The target is a SiaC family regulatory phosphoprotein domain-containing protein from Bacteroidota.

Target sequence: MMPVLYIEATKDTPRVIFDAEKNQFEITEKSLPEDAVGFFQPIFDWLNQYIDQPNPENTFIFYLDYFSTSTAKQLSKVFFLLEKLSEKAQVKIIWKYQAADLDMYNAGLRYQKMLDVDFEIEKV

Starting minibinder: MFTLEEREKVRGAVKRLKARLEFAREFKPKKYVEFVLGYVNMDEGVLERDLKEQKEILAREEKKNGLQ

Backbone model:
Amino acid sequence: MMPVLYIEATKDTPRVIFDAEKNQFEITEKSLPEDAVGFFQPIFDWLNQYIDQPNPENTFIFYLDYFSTSTAKQLSKVFFLLEKLSEKAQVKIIWKYQAADLDMYNAGLRYQKMLDVDFEIEKV
Amino acid sequence: MFTLEEREKVRGAVKRLKARLEFAREFKPKKYVEFVLGYVNMDEGVLERDLKEQKEILAREEKKNGLQ
Repeated sequence: MMPVLYIEATKDTPRVIFDAEKNQFEITEKSLPEDAVGFFQPIFDWLNQYIDQPNPENTFIFYLDYFSTSTAKQLSKVFFLLEKLSEKAQVKIIWKYQAADLDMYNAGLRYQKMLDVDFEIEKV
Repeated sequence: MFTLEEREKVRGAVKRLKARLEFAREFKPKKYVEFVLGYVNMDEGVLERDLKEQKEILAREEKKNGLQ
């Protein structure tokens, strides 16, 4: 049984909830961590463990108002882990963006093009 | 002779490698490190080599099918 990964949002770091029992996987709000590698390490650790015995169907939601350049690199690593997970289970990534945020829309398109996984870009 | 499906797979790989190469170039100078066995290598030199290889495969198959 996977433990729940919950990280409460701060002014500069996102809310994270990875709950396999509820089938809820979300990273939201803002990501401007001073140490992006350190902030994302528990997320990588969780996903590496989850891949061993994942749920059959998984929807991961990313809805960030803003994220730093250092976060962009860490997100690519998260997405490559999710692509690997998709070899063993159904995985859908939903990248949400606010309608007026062209930069966030373009960021989603960039990740979508890099990945061989179901990656949907959803206007909010 | 590649099937349509096999050619589309190579075209998809070309698109993905181009996107990955652009991403890797933006985030120089540090190389990505492995953190999952079989993880994608985002080293710029490896991506350039792999992209060239897939483009060459696609070009040879299109020539064989008279698409040139």

All structures and changes in binding here are computed rather than measured.

## Candidate 1: position 39

The binder bearing glutamate in place of Tyr39 is predicted to underperform the reference, meaning the best design so far, here the start. In the second strand, the tyrosine lies against target Phe80, probably a poor partner for a carboxylate. The variant has no reliable pose to confirm this.

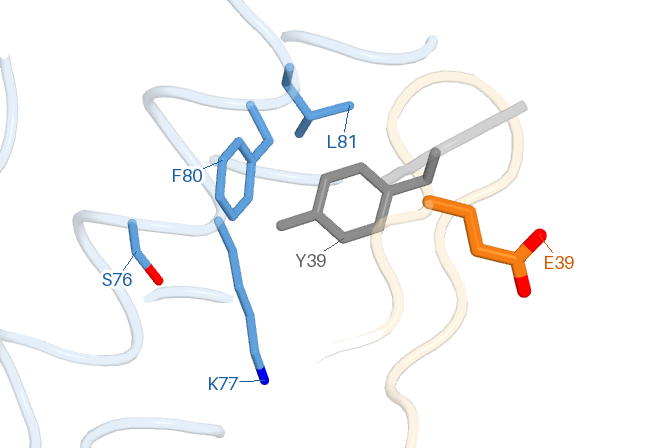
Glutamate (orange) in place of Tyr39 (gray), with target Ser76, Lys77, Phe80 and Leu81 (blue). These views use one predicted model apiece and draw its polar contacts as dashes; the text follows the consensus of the predictions, so the two can differ.

## Candidate 2: positions 19 and 32

Tyrosine in place of Ala19 plus tryptophan in place of Tyr32 computes as negative for binding against the reference. Helical Ala19 touches target Lys113 and Met114, while first-strand Tyr32 meets target Lys73 and Lys77 and hydrogen-bonds to Ser76. Added bulk may crowd either site, but the pose is uncertain and neither replacement is isolated.

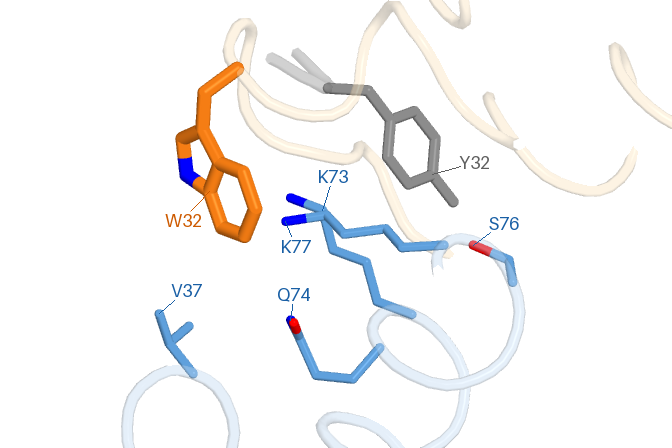
Tryptophan in place of Tyr32, overlaid on the earlier pose, with target Lys73, Ser76 and Lys77.

## Candidate 3: position 20

With glutamine in place of Arg20, predicted binding ranks below the reference. From the first helix, arginine forms a salt bridge with target Glu83, touches target Met114 and hydrogen-bonds to its backbone. Shorter, neutral glutamine presumably cannot do all three, though its placement is unresolved.

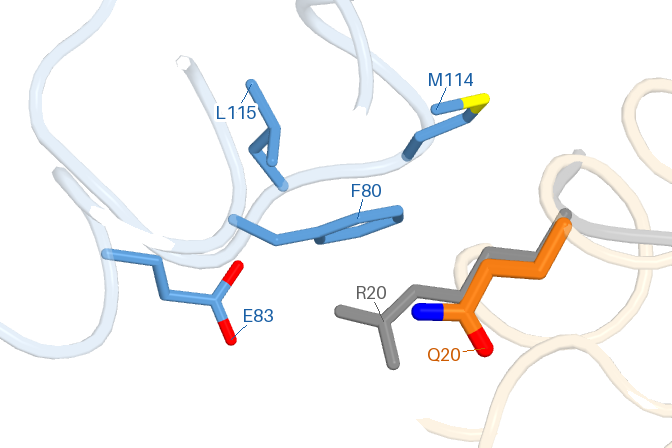
Glutamine in place of Arg20, overlaid on the earlier pose, with target Glu83 and Met114.

## Candidate 4: position 30

For aspartate in place of Lys30, the prediction is improved binding. This loop lysine only grazes target Lys73, whereas aspartate forms a salt bridge with target Lys77. An acid plausibly suits this basic patch better, even though binder Tyr39 loses contact with target Phe80. This becomes the reference.

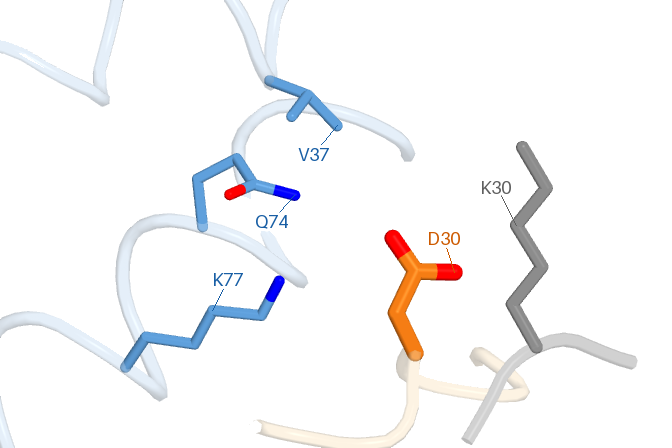
Aspartate in place of Lys30, with the old binder overlaid on the new pose, near target Gln74 and Lys77.

## Candidate 5: positions 20 and 40

With lysine in place of Arg20 and glutamate in place of Val40, the modelled hold is far looser than the reference's. Both original residues touch target Phe80. Lysine keeps the charge but may not span target Glu83 and Met114, while glutamate puts charge at a hydrophobic second-strand contact. No dependable pose emerges, and either could be responsible.

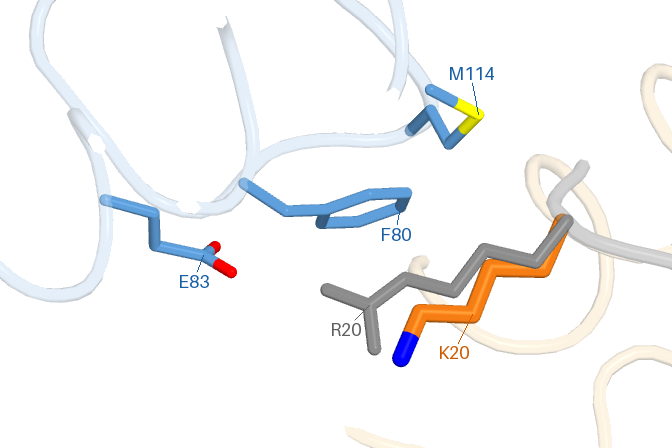
Lysine in place of Arg20, with target Phe80, Glu83 and Met114.

## Candidate 6: position 20

The binder bearing tryptophan in place of Arg20 is predicted to fall far short of the reference. It cannot be placed confidently, but an indole has no charge to offer target Glu83, a likely part of the cost.

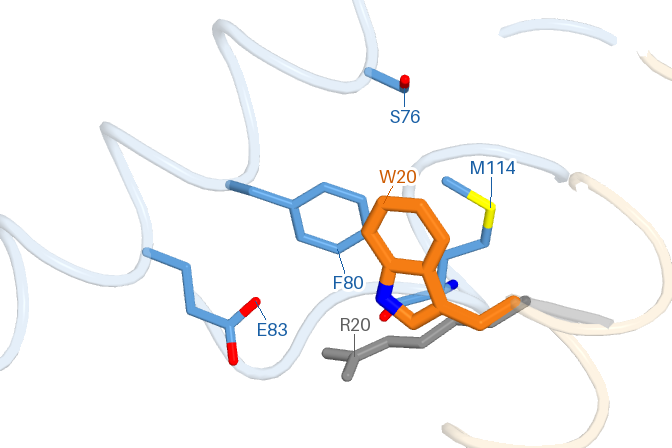
Tryptophan in place of Arg20, overlaid on the earlier pose, with target Phe80, Glu83 and Met114.

## Candidate 7: position 23

Leucine in place of Phe23 computes as strongly negative for binding against the reference. This first-helix ring nestles among target Ser76, Arg110, Tyr111 and Met114. Smaller, branched leucine probably fills that site poorly, although the variant's pose is unreliable.

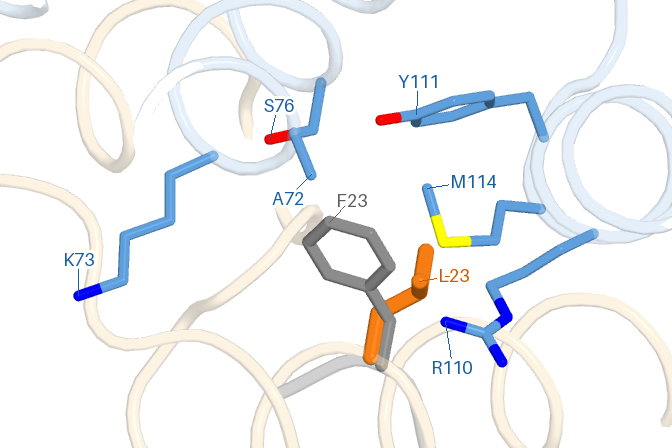
Leucine in place of Phe23, overlaid on the earlier pose, with target Ser76, Arg110, Tyr111 and Met114.

## Candidate 8: position 37

With aspartate in place of Leu37, predicted binding ranks far above the reference. The loop leucine has no steady partner, and aspartate only brushes target Lys84, too little to explain the gain. The binder may settle differently: its Val33 now meets target Lys77 and its Val36 backbone hydrogen-bonds to target Asn48, while its Glu26 loses a salt bridge to target Arg110. Asp37 is carried forward.

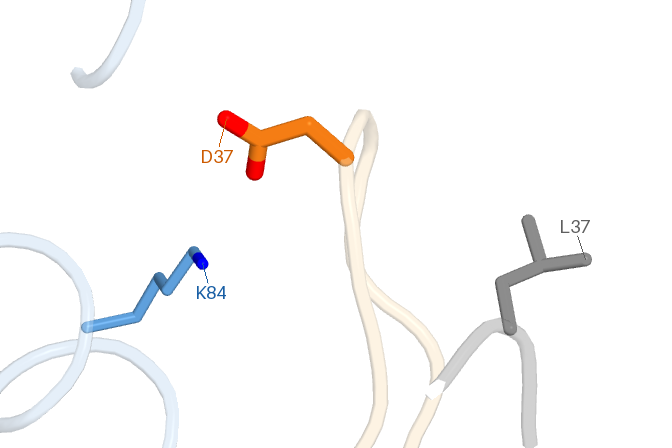
Aspartate in place of Leu37, with the old binder overlaid on the new pose, near target Lys84.

## Candidate 9: position 20

For leucine in place of Arg20, the prediction is much weaker binding than the reference. Leucine still touches target Phe80 and Met114 but loses both polar links. Binder Arg16 takes them over, abandoning target Leu115 and Asp116, which is apparently a poor trade.

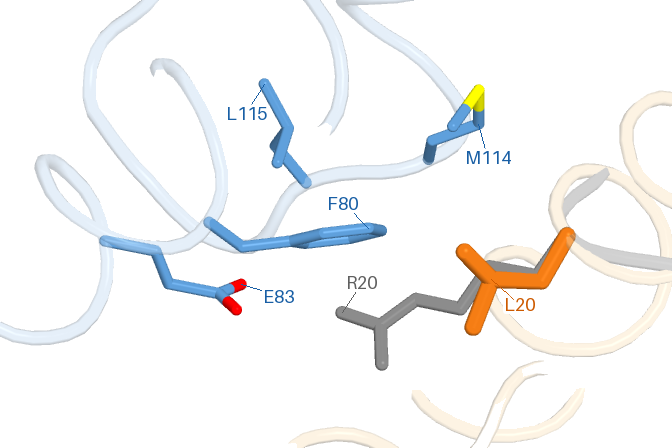
Leucine in place of Arg20, with target Phe80, Glu83, Met114 and Leu115.

## Candidate 10: position 30

With tyrosine in place of Asp30, the modelled hold is far looser than the reference's. Tyrosine rests against target Lys73 and hydrogen-bonds to target Ser76, but the salt bridge to target Lys77 is gone. Charge pairing seems more valuable in this loop than added surface.

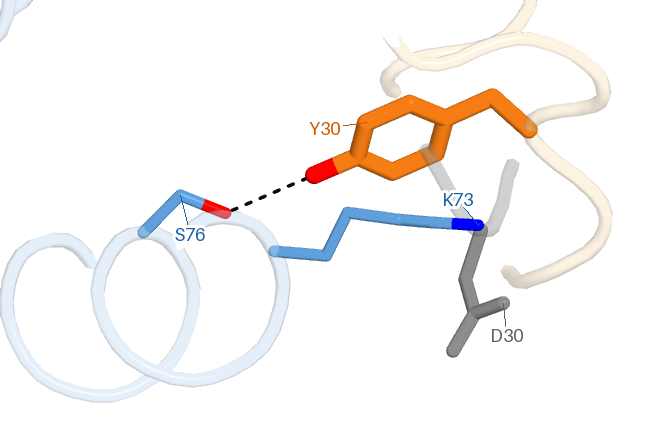
Tyrosine in place of Asp30, with the old binder overlaid on the new pose, near target Lys73 and Ser76.

## Candidate 11: position 23

The binder bearing leucine in place of Phe23, now alongside Asp37, is predicted to underperform the reference badly. Again no trustworthy pose emerges. The altered loop apparently cannot make up for removing the ring beside target Tyr111 and Met114.

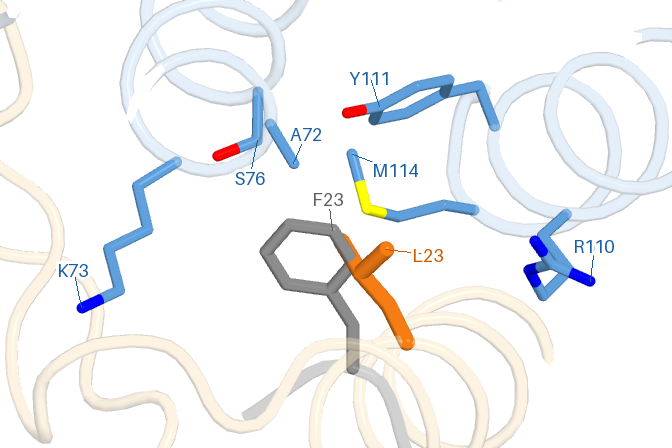
Leucine in place of Phe23, with target Ser76, Arg110, Tyr111 and Met114.

## Candidate 12: positions 33 and 36

Tryptophan in place of Val33 plus lysine in place of Val36 computes as positive for binding against the reference. In the first strand, Val33 touches target Lys77 and Phe80; the larger indole keeps Lys77 and trades Phe80 for Phe44 and Leu81. The loop lysine retains valine's contacts with target Asn48 and adds a salt bridge to target Asp52. Either could drive the gain, and both are carried forward.

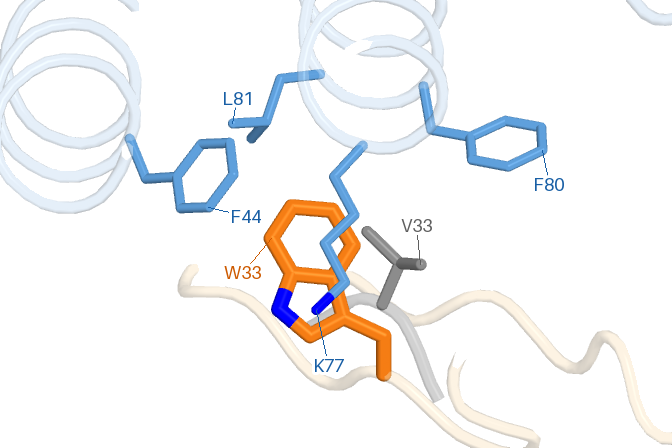
Tryptophan in place of Val33, with target Phe44, Lys77, Phe80 and Leu81.

## Candidate 13: position 35

With alanine in place of Phe35, predicted binding ranks below the reference. The first-strand ring covers target Leu81 and Lys84, whereas alanine scarcely reaches target Asn48 and Leu81. Lost hydrophobic burial is the likely cost.

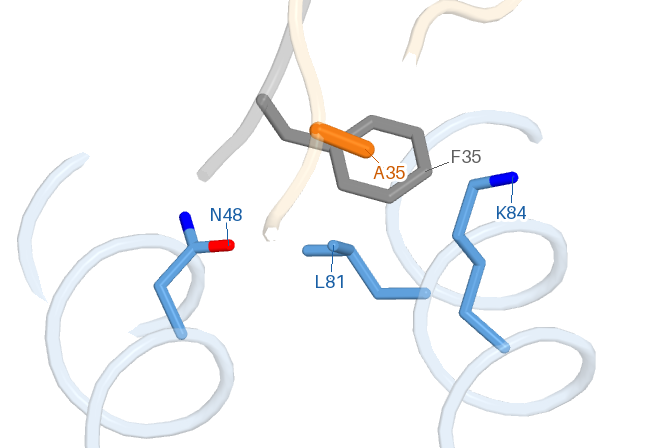
Alanine in place of Phe35, with target Asn48, Leu81 and Lys84.

## Candidate 14: position 38

For glutamate in place of Gly38, the prediction is weaker binding than the reference. This second-strand glycine has no stable contact. Glutamate gains a salt bridge to target Lys84 but approaches target Glu87, and binder Asp37 loses its backbone hydrogen bond to that lysine. Repulsion or lost backbone freedom may outweigh the new pairing.

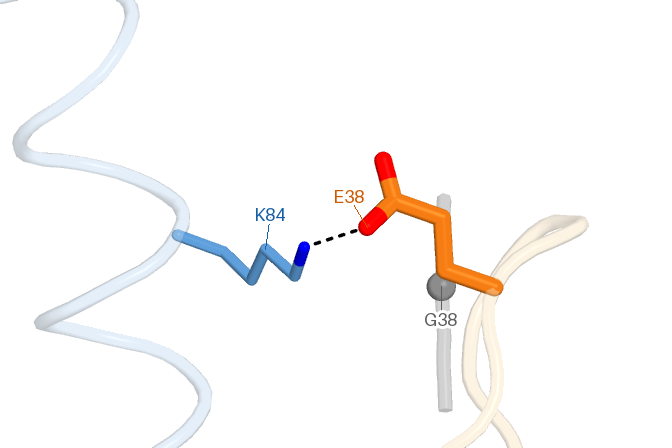
Glutamate in place of Gly38, with target Lys84.

## Candidate 15: positions 20 and 27

With tryptophan in place of Arg20 and tyrosine in place of Phe27, the modelled hold is far looser than the reference's. Tryptophan keeps the hydrogen bond to target Met114 but loses Glu83 and Phe80. Further along the helix, tyrosine preserves contact with target Thr69 and Ala72 and adds a hydrogen bond to target Arg110. Candidate 6 makes tryptophan the likelier culprit, leaving tyrosine's own effect unknown.

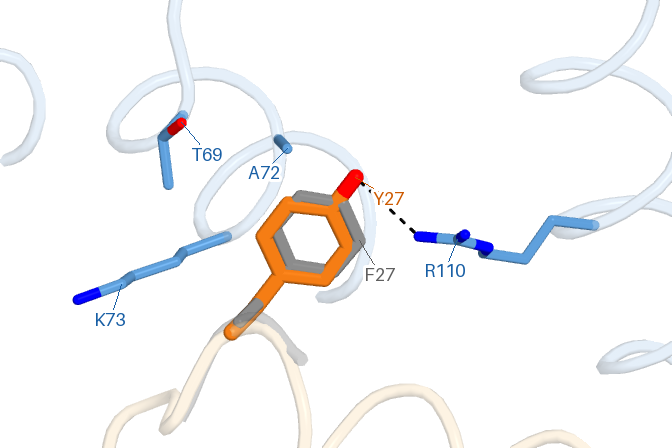
Tyrosine in place of Phe27, with target Thr69, Ala72, Lys73 and Arg110.

## Candidate 16: position 23

The binder bearing tyrosine in place of Phe23 is predicted to underperform the reference. The ring keeps target Met114 but loses Ser76, Arg110 and Tyr111, and binder Phe27 leaves target Thr69 and Ala72. The added hydroxyl may fit poorly enough to shift this end of the helix.

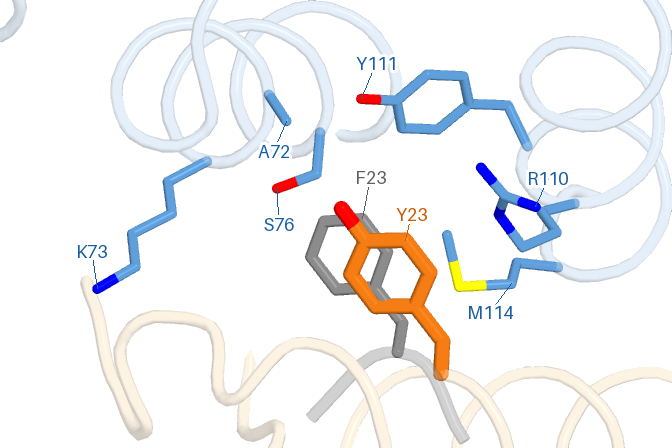
Tyrosine in place of Phe23, with target Ser76, Arg110, Tyr111 and Met114.

## Candidate 17: position 20

Isoleucine in place of Arg20 computes as negative for binding against the reference. Like leucine, it keeps only the nonpolar contacts with target Phe80 and Met114. Binder Arg16 again leaves its own partners for target Glu83, apparently without making up the loss.

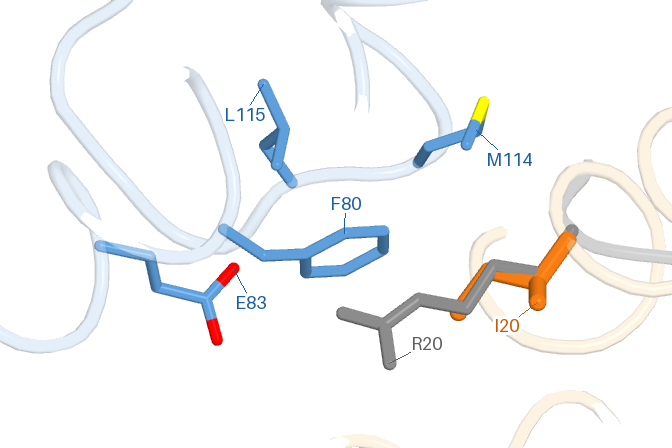
Isoleucine in place of Arg20, with target Phe80, Glu83, Met114 and Leu115.

## Candidate 18: position 28

With isoleucine in place of Lys28, predicted binding ranks below the reference. The lysine's backbone hydrogen-bonds to target Lys73, which isoleucine merely skims. A beta-branched side chain may disfavor the loop shape that this bond needs.

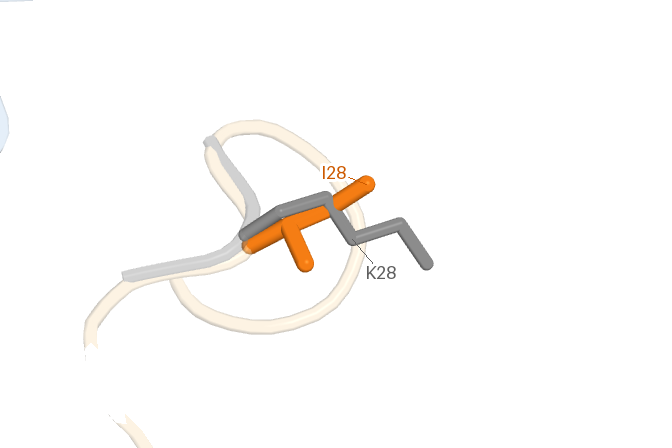
Isoleucine in place of Lys28, with no target residue near enough to draw.

## What the target wants

Candidate 12 is the best design overall, with predicted binding far better than the start. It carries Asp30, Trp33, Lys36 and Asp37.

Final sequence: MFTLEEREKVRGAVKRLKARLEFAREFKPDKYWEFKDGYVNMDEGVLERDLKEQKEILAREEKKNGLQ

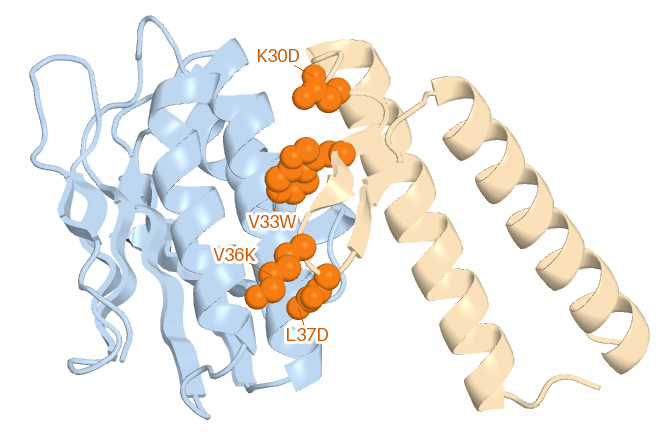
The final complex, with the target pale blue, the binder pale orange and side chains differing from the start as orange spheres.

On the binder's first helix, the predictions favor arginine at 20, which links target Glu83 to the Met114 backbone, and phenylalanine at 23, seated beside target Tyr111. On the strands, they favor hydrophobic cover for target Phe44, Phe80 and Leu81, supplied by binder Trp33, Phe35 and Val40.

In the binder's loops, they favor aspartate at 30 facing target Lys77, aspartate at 37, and an intact backbone hydrogen bond from 28 to target Lys73. Lysine at 36 complements target Asp52, though its benefit cannot be separated from that of binder Trp33.

The predictions argue against neutral residues at binder position 20, leucine or tyrosine at 23, isoleucine at 28, tyrosine at 30 and alanine at 35. Negative charge needs careful placement: aspartate is favored at 30 and 37, but glutamate is disfavored at 38 and 39.